Side-chain swaps in a minibinder for bacterial phosphoglycerate kinase

The target, bacterial phosphoglycerate kinase or possibly one domain of it: MGLDMYACTLREPPAAPVDFEVEEATELHYWRKHPNLHGWMEQLYRQKGGNDAKFNCANLQLTADDLDRLETAIRNRTLPPTDGFFFGLSDGSEVTDDLAFVAKARAALAAGLAVFYTPWW

The starting binder, 80 residues long: NKAKRKAAAARAAANGGHLPLADQINYRRRLYKLLQKSSNPQNRAMLQMLMDRVRAGEGDNLEDMVEEMEEKVEAEVAAQ

A model of the two together, with the target as the first chain:
């Protein structure tokens, strides 16, 4: 029980920036119970017109510009404070792991893959 | 329905007997949408059990069971 968070790669760009289905996926990164990262992703999901009221089991594409903004938020410690039932707590210890994700995601984009985020809670 | 089941089984066999990640992502989306609609405790319990099976990568008869639950939840909602 609780917030599972996945980033995955695709060989082809998704059909839409949000709420798309996937025909294949390779896991790129996993977080568990990092609510402030999830909250940042939810803000992006809403900005891109995402339709799932709870932002659960929904897919969100991350572009190079999205990753630049994410890295800035991580380094400046401005991920939005976020809570949810069983989401756990972001305590700042995640910065190194979050930056490792950004580096991997940039490498995937440079290799011609697409990247998406999908939570499960 | 039989063709979808054969395709799902073939993908699982190619993935060492476990649901490929994309199939897990798509099934949890389908099951979650049903959980959003259902208030019937028996249907909700079955949906949660199927979610656990997807999380474990267990795909045996999964397409048939998810389709059955889609029918049951549609009937539940229509009766409300």
């Amino acid at each position: 029980m609780g917030l599972d968070m996945y980033a995955c790669t695709l060989r082809e760009p998704p059909a839409a920036p949000v709420d798309f289905e996937v025909e294949e996926a390779t896991e790129l990164h996993y977080w568990r119970k990092h609510p402030n990262l999830h909250g940042w992703m939810e803000q992006l999901y809403r900005q891109k017109g995402g339709n799932d009221a709870k932002f659960n089991c929904a897919n969100l594409q991350l572009t190079a510009d999205d990753l630049d903004r994410l890295e800035t938020a991580i380094r400046n410690r401005t991920l939005p404070p976020t809570d949810g039932f069983f989401f756990g707590l972001s305590d700042g210890s995640e910065v190194t792991d979050d930056l490792a994700f950004v580096a991997k995601a940039r490498a995937a984009l440079a290799a011609g893959l697409a990247v998406f985020y999908t939570p499960w809670w | 329905n039989k063709a979808k089941r054969k395709a799902a089984a073939a993908r699982a066999a190619a993935n060492g007997g476990h649901l490929p990640l994309a199939d897990q992502i798509n099934y949890r989306r389908r099951l979650y949408k049903l959980l959003q609609k259902s208030s019937n405790p028996q249907n909700r319990a079955m949906l949660q059990m199927l979610m656990d099976r997807v999380r474990a990568g267990e795909g045996d008869n999964l397409e048939d069971m998810v389709e059955e639950m889609e029918e049951k939840v549609e009937a539940e909602v229509a009766a409300q």

The site combines strands with loops, including an acidic stretch from target Asp19 to Ala25. The binder's second helix lies across it, with Ile25 against target Val22 and Phe116, while its third helix reaches target Asp4 and Trp120. All structures and binding outcomes here are computed, not measured. Every swap is in the binder, and each variant is built on and compared with the best design so far.

Weaker or stronger: the binder with p.Asn26Trp?

Result: Neither, as predicted binding is about the same. Asn26, on the second helix, hydrogen-bonds to the backbone of target Val22, whereas tryptophan only grazes target Glu21, Val22 and Glu23. Either that bond matters little or shifts in neighbouring contacts make up for it. Asn26 stays.

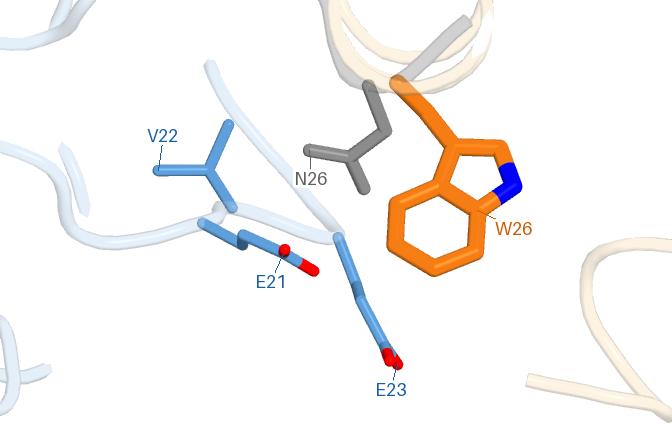
The p.Asn26Trp swap beside target Glu21, Val22 and Glu23, with the old side chain gray, the new one orange and target residues blue. Each close-up shows one of several predicted models, with close polar atoms joined by dashes; some don't hold up in repeat predictions, and the text doesn't count them.

Should we expect p.Ala22Phe to leave binding intact, or change it?

Result: Change it, much for the worse in the prediction. Ala22, early in the second helix, rests against target Val22 and Glu24. Phenylalanine lies along target Glu23 to Ala25, while binder Leu21 loses target Ala25 and Thr26, and binder Ile25 loses target Val22. The ring probably displaces its neighbours, and new contacts elsewhere do not compensate.

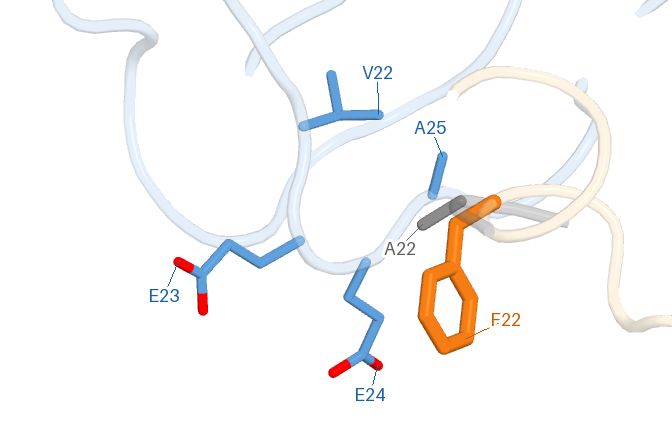
The p.Ala22Phe swap beside target Val22 to Ala25.

Is the p.Leu21Met/p.Ile25Tyr/p.Arg29Pro variant a poorer binder than the best design so far?

Result: Yes, it is predicted to be far poorer. These second-helix positions supplied two hydrophobic side chains and Arg29's hydrogen bonds to the backbone of target Asp19 and Cys57. The variant cannot be placed reliably, so its contacts are unknown. Proline may disrupt the helix, but no one swap can be blamed.

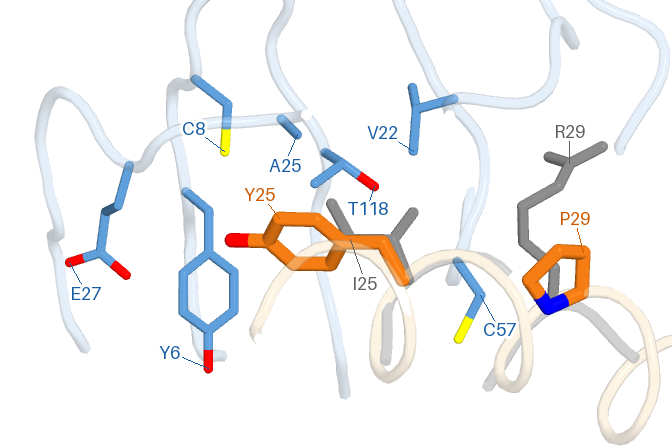
The p.Ile25Tyr/p.Arg29Pro swaps, with target residues including Val22, Cys57 and Thr118.

Does p.Ala22Pro/p.Asn26Leu/p.Arg55Met leave the target bound more firmly?

Result: No, far less firmly, according to the prediction. Leucine cannot make Asn26's side-chain hydrogen bond, and methionine cannot make the salt bridge from Arg55, on the third helix, to target Asp4. With no dependable model of this complex, those losses cannot be separated from the proline's effect.

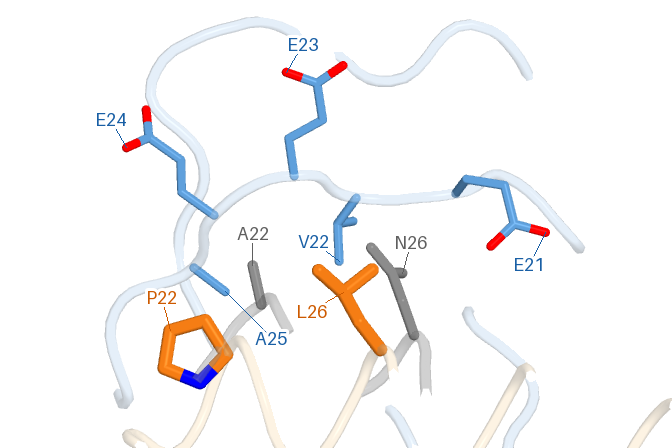
The p.Ala22Pro/p.Asn26Leu swaps beside target Glu21 to Ala25.

Weaker or stronger: the binder with p.Leu21Val?

Result: Weaker, as computed. Leu21 spans target Ala25, Thr26 and Glu27, where the loop becomes a strand, but valine touches only Ala25. The shorter side chain apparently lacks the reach, and valine is also less suited to a helix.

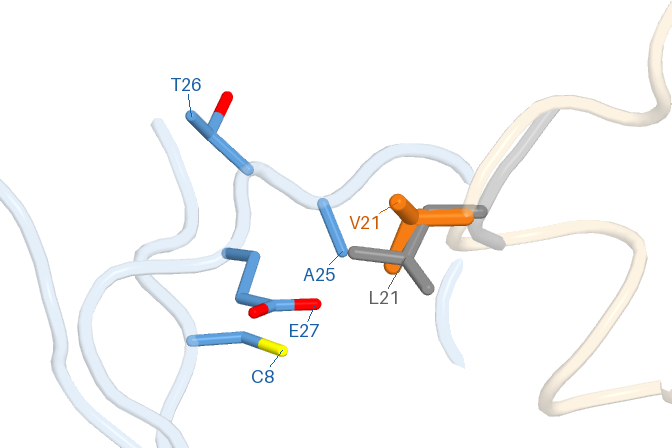
The p.Leu21Val swap with target Cys8, Ala25, Thr26 and Glu27.

Should we expect p.Tyr32Gln to preserve binding, or change it?

Result: Change it, for the better in the prediction, and the swap is carried forward. Both side chains, farther along the second helix, sit against target Asn56 and Cys57. Nearby, binder Arg29 leaves target Cys57 and forms a salt bridge with target Glu21, so the benefit may be indirect.

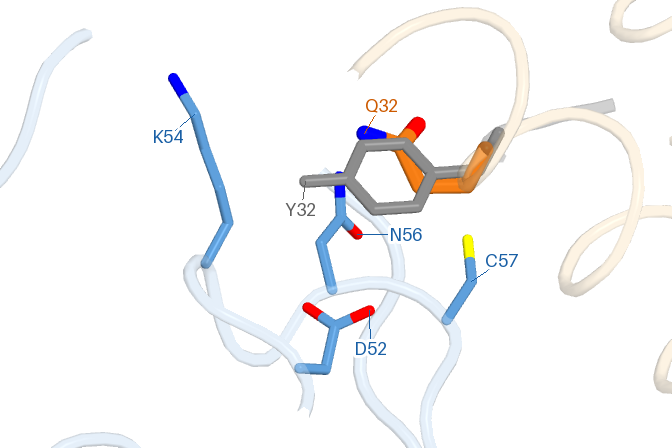
The p.Tyr32Gln swap with target Asp52, Lys54, Asn56 and Cys57.

Is the p.Arg28Met variant a poorer binder than the best design so far?

Result: No, it is predicted to be better, and Met28 joins Gln32 in the design. At this mid-helix position, methionine keeps arginine's contacts with target Cys57 and Trp120 but drops Tyr6. Binder Gln24 and Ile25 gain target Trp120 and Thr118 respectively, although some other packing is lost. An uncharged, flexible side chain plausibly suits this largely nonpolar patch.

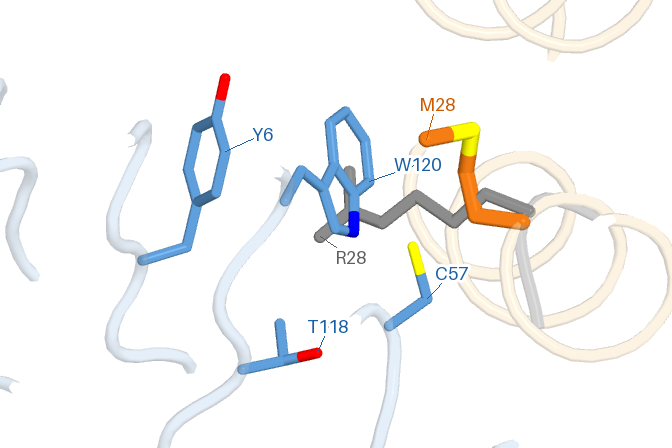
The p.Arg28Met swap with target Tyr6, Cys57, Thr118 and Trp120.

What about p.Arg29His: is the target held more firmly?

Result: No, less firmly, as modelled. Arg29 hydrogen-bonds to the backbone of target Asp19 and pairs with target Glu21. Histidine exchanges both for a bond to the backbone of target Cys57. Shorter and mostly neutral, it is probably a poorer partner for the acidic loop.

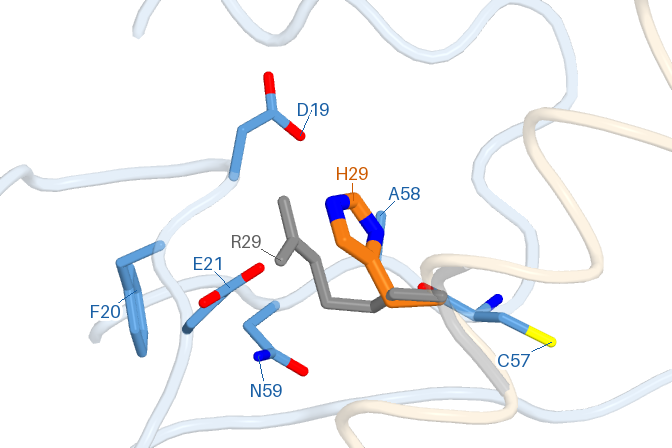
The p.Arg29His swap with target residues including Asp19, Glu21 and Cys57.

Weaker or stronger: the binder with p.Gln48Met?

Result: Neither, with predicted binding about level. This third-helix position makes no lasting contact with the target as either glutamine or methionine, which likely explains the indifference. The swap is not kept.

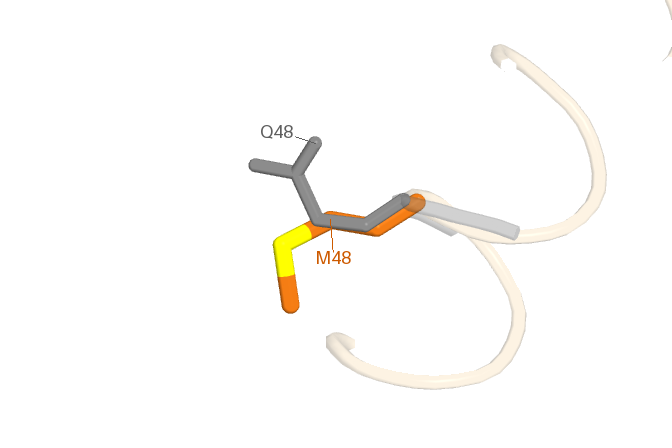
The p.Gln48Met swap, with no target residue near enough to draw.

Should we expect p.Ala22Asn/p.Asn26Leu/p.Gln32Thr to leave binding intact, or change it?

Result: Change it, with a large predicted loss. Asn22 adds hydrogen bonds to the backbone of target Glu24 and Ala25. However, Leu26 merely brushes target Val22, Thr32 loses target Asn56, and binder Ile25 and Arg29 release target Val22 and Asp19 respectively. The blame cannot be divided, but new hydrogen bonds evidently need not improve an interface.

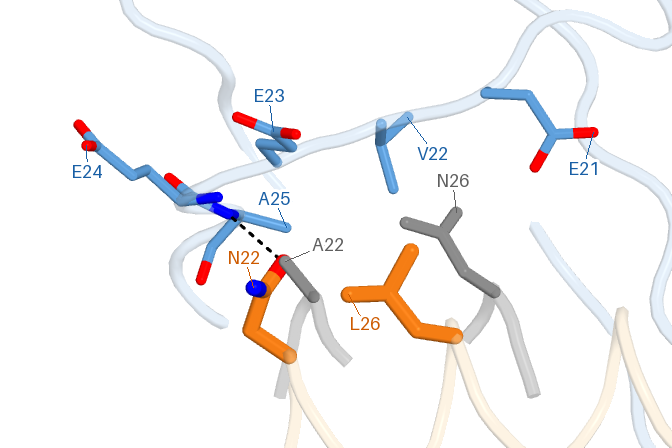
The p.Ala22Asn/p.Asn26Leu swaps beside target Glu21 to Ala25.

Is the p.Arg55Val variant a poorer binder than the best design so far?

Result: No, it is predicted to be about equivalent. In the current design, Arg55 simply leans on target Trp120, without its original salt bridge. Valine keeps that contact, which seems to suffice here. Arg55 is retained.

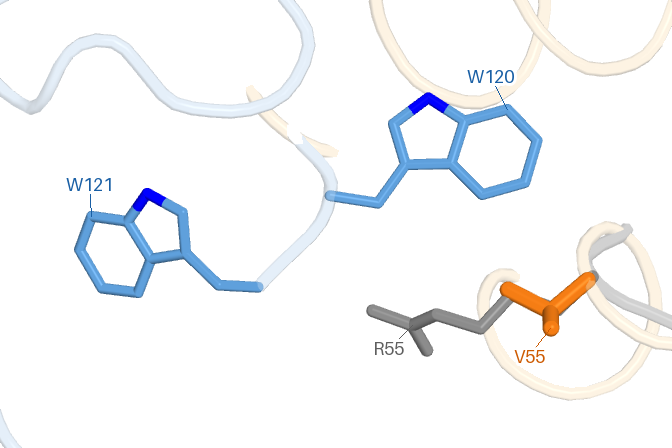
The p.Arg55Val swap beside target Trp120 and Trp121.

Would you say p.Gln32Arg leaves the target bound more firmly?

Result: No, less firmly, by the computation. Arginine still touches target Asn56 and Cys57, but gives up glutamine's hydrogen bond to Asn56 and comes against target Lys54. Bringing two positive charges together may be the cost. Binder Arg55 gains polar contacts with target Gly2 and Asp4, but also approaches the target's own positively charged Arg32.

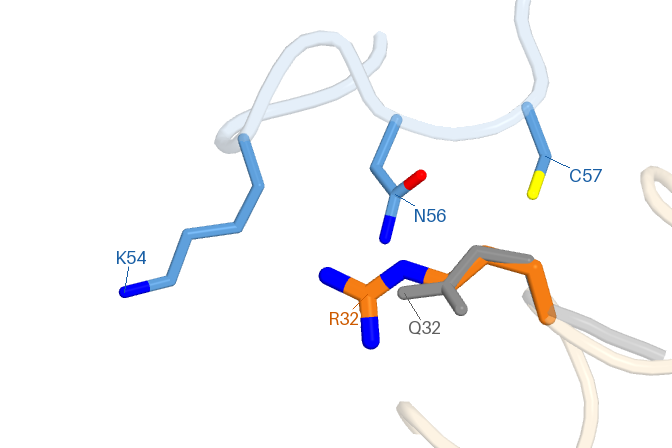
The p.Gln32Arg swap with target Lys54, Asn56 and Cys57.

Weaker or stronger: the binder with p.His18Arg/p.Pro20Asp/p.Asp52Ser?

Result: Stronger in the prediction, and all three swaps are carried forward. Binder positions 18 and 20 lie in a loop and 52 in the third helix, and none steadily touches the target before or after. Elsewhere, binder Lys4 gains a salt bridge to target Glu23, while Arg55 gains one to target Asp4 and a hydrogen bond to the backbone of target Gly2. The effect looks indirect, and no single swap can take the credit.

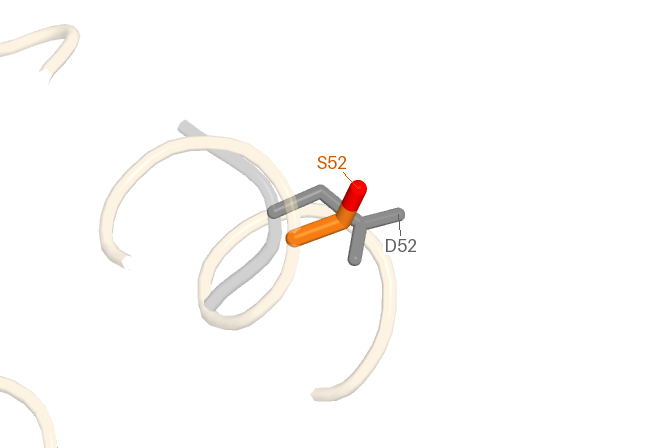
The p.Asp52Ser swap, with no target residue near enough to draw.

Should we expect p.Arg55Leu to preserve binding, or change it?

Result: Change it, for the worse as modelled. Leucine stays against target Trp120 but forfeits the salt bridge to target Asp4 and the backbone hydrogen bonds to target Gly2 and Trp120. Binder Gln32 also loses its bond to target Asn56. Valine was probably tolerated earlier because arginine was not making these polar contacts in that design.

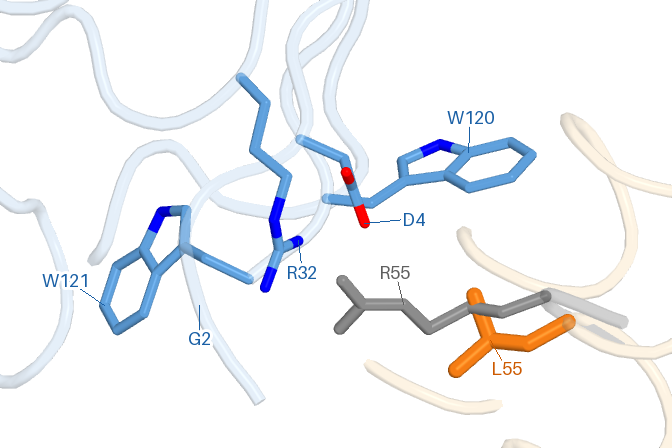
The p.Arg55Leu swap with target Gly2, Asp4, Arg32, Trp120 and Trp121.

Is p.Asn26Trp, made on the current design, a poorer binder?

Result: No, it is again predicted to be about equivalent, and is not kept. Tryptophan loses the bond to the backbone of target Val22 and only skims target Glu21. New contacts from binder Leu21 to target Trp120 and from binder Arg29 to target Cys57 may offset the loss.

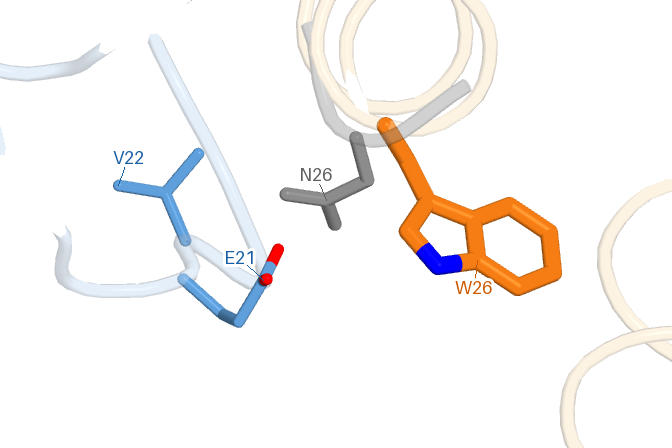
The p.Asn26Trp swap beside target Glu21 and Val22.

Does p.Gln32Tyr leave the target bound more firmly than the best design so far does?

Result: No, about as firmly in the prediction, so Gln32 stays. Tyrosine keeps the packing against target Asn56 and Cys57 without the hydrogen bond to Asn56. Glutamine's earlier advantage seems to depend on the surrounding design, and the contacts do not settle why.

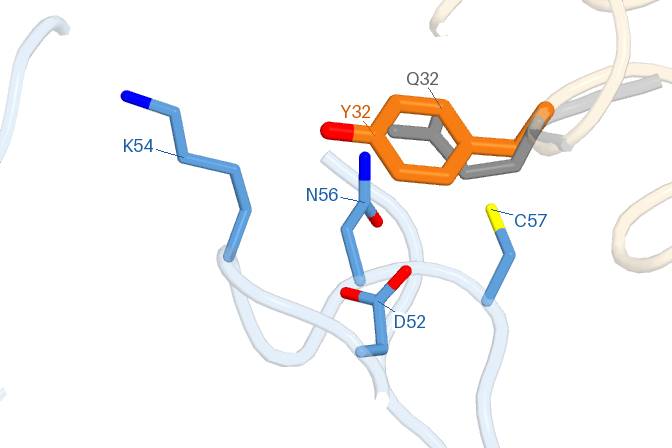
The p.Gln32Tyr swap with target Asp52, Lys54, Asn56 and Cys57.

The best design overall carries p.His18Arg/p.Pro20Asp/p.Arg28Met/p.Tyr32Gln/p.Asp52Ser. It is predicted to bind far better than the starting binder, with a confidently modelled interface.

Its sequence: NKAKRKAAAARAAANGGRLDLADQINYMRRLQKLLQKSSNPQNRAMLQMLMSRVRAGEGDNLEDMVEEMEEKVEAEVAAQ

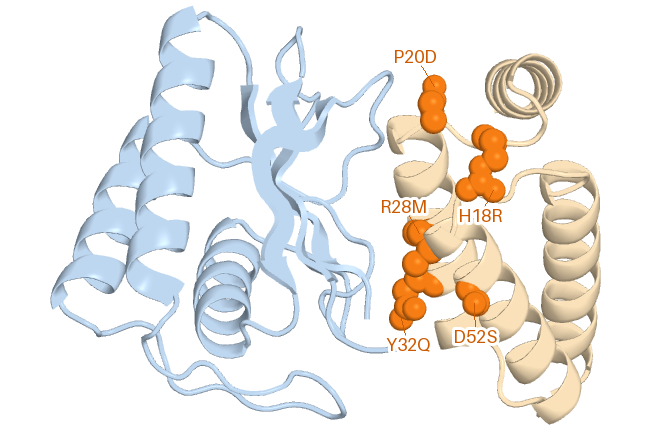
The whole final complex, with the target pale blue, the binder pale orange and side chains that differ from the start as orange spheres.

What does this target want from a binder? The predictions favor a second helix with a nonpolar face: Leu21 reaching target Ala25 and Glu27, a small Ala22 beside target Glu24, and Met28 against target Cys57 and Trp120. Binder Ile25 covers target Val22, Phe116 and Thr118, though it is never swapped alone.

Around that face, they favor long, positive side chains that meet acids, especially binder Arg29 at target Glu21 and binder Arg55 when it reaches target Asp4. Binder Lys4 and Gln36 add untested polar contacts with target Glu23 and Asp52 respectively. Binder position 32 accepts glutamine or tyrosine in the final design, and position 26 tolerates tryptophan.

The predictions argue against bulk at binder position 22, shorter side chains at 21 or 29, and a positive charge at 32 beside target Lys54. Proline in the second helix also warrants caution, although it appears only alongside other swaps.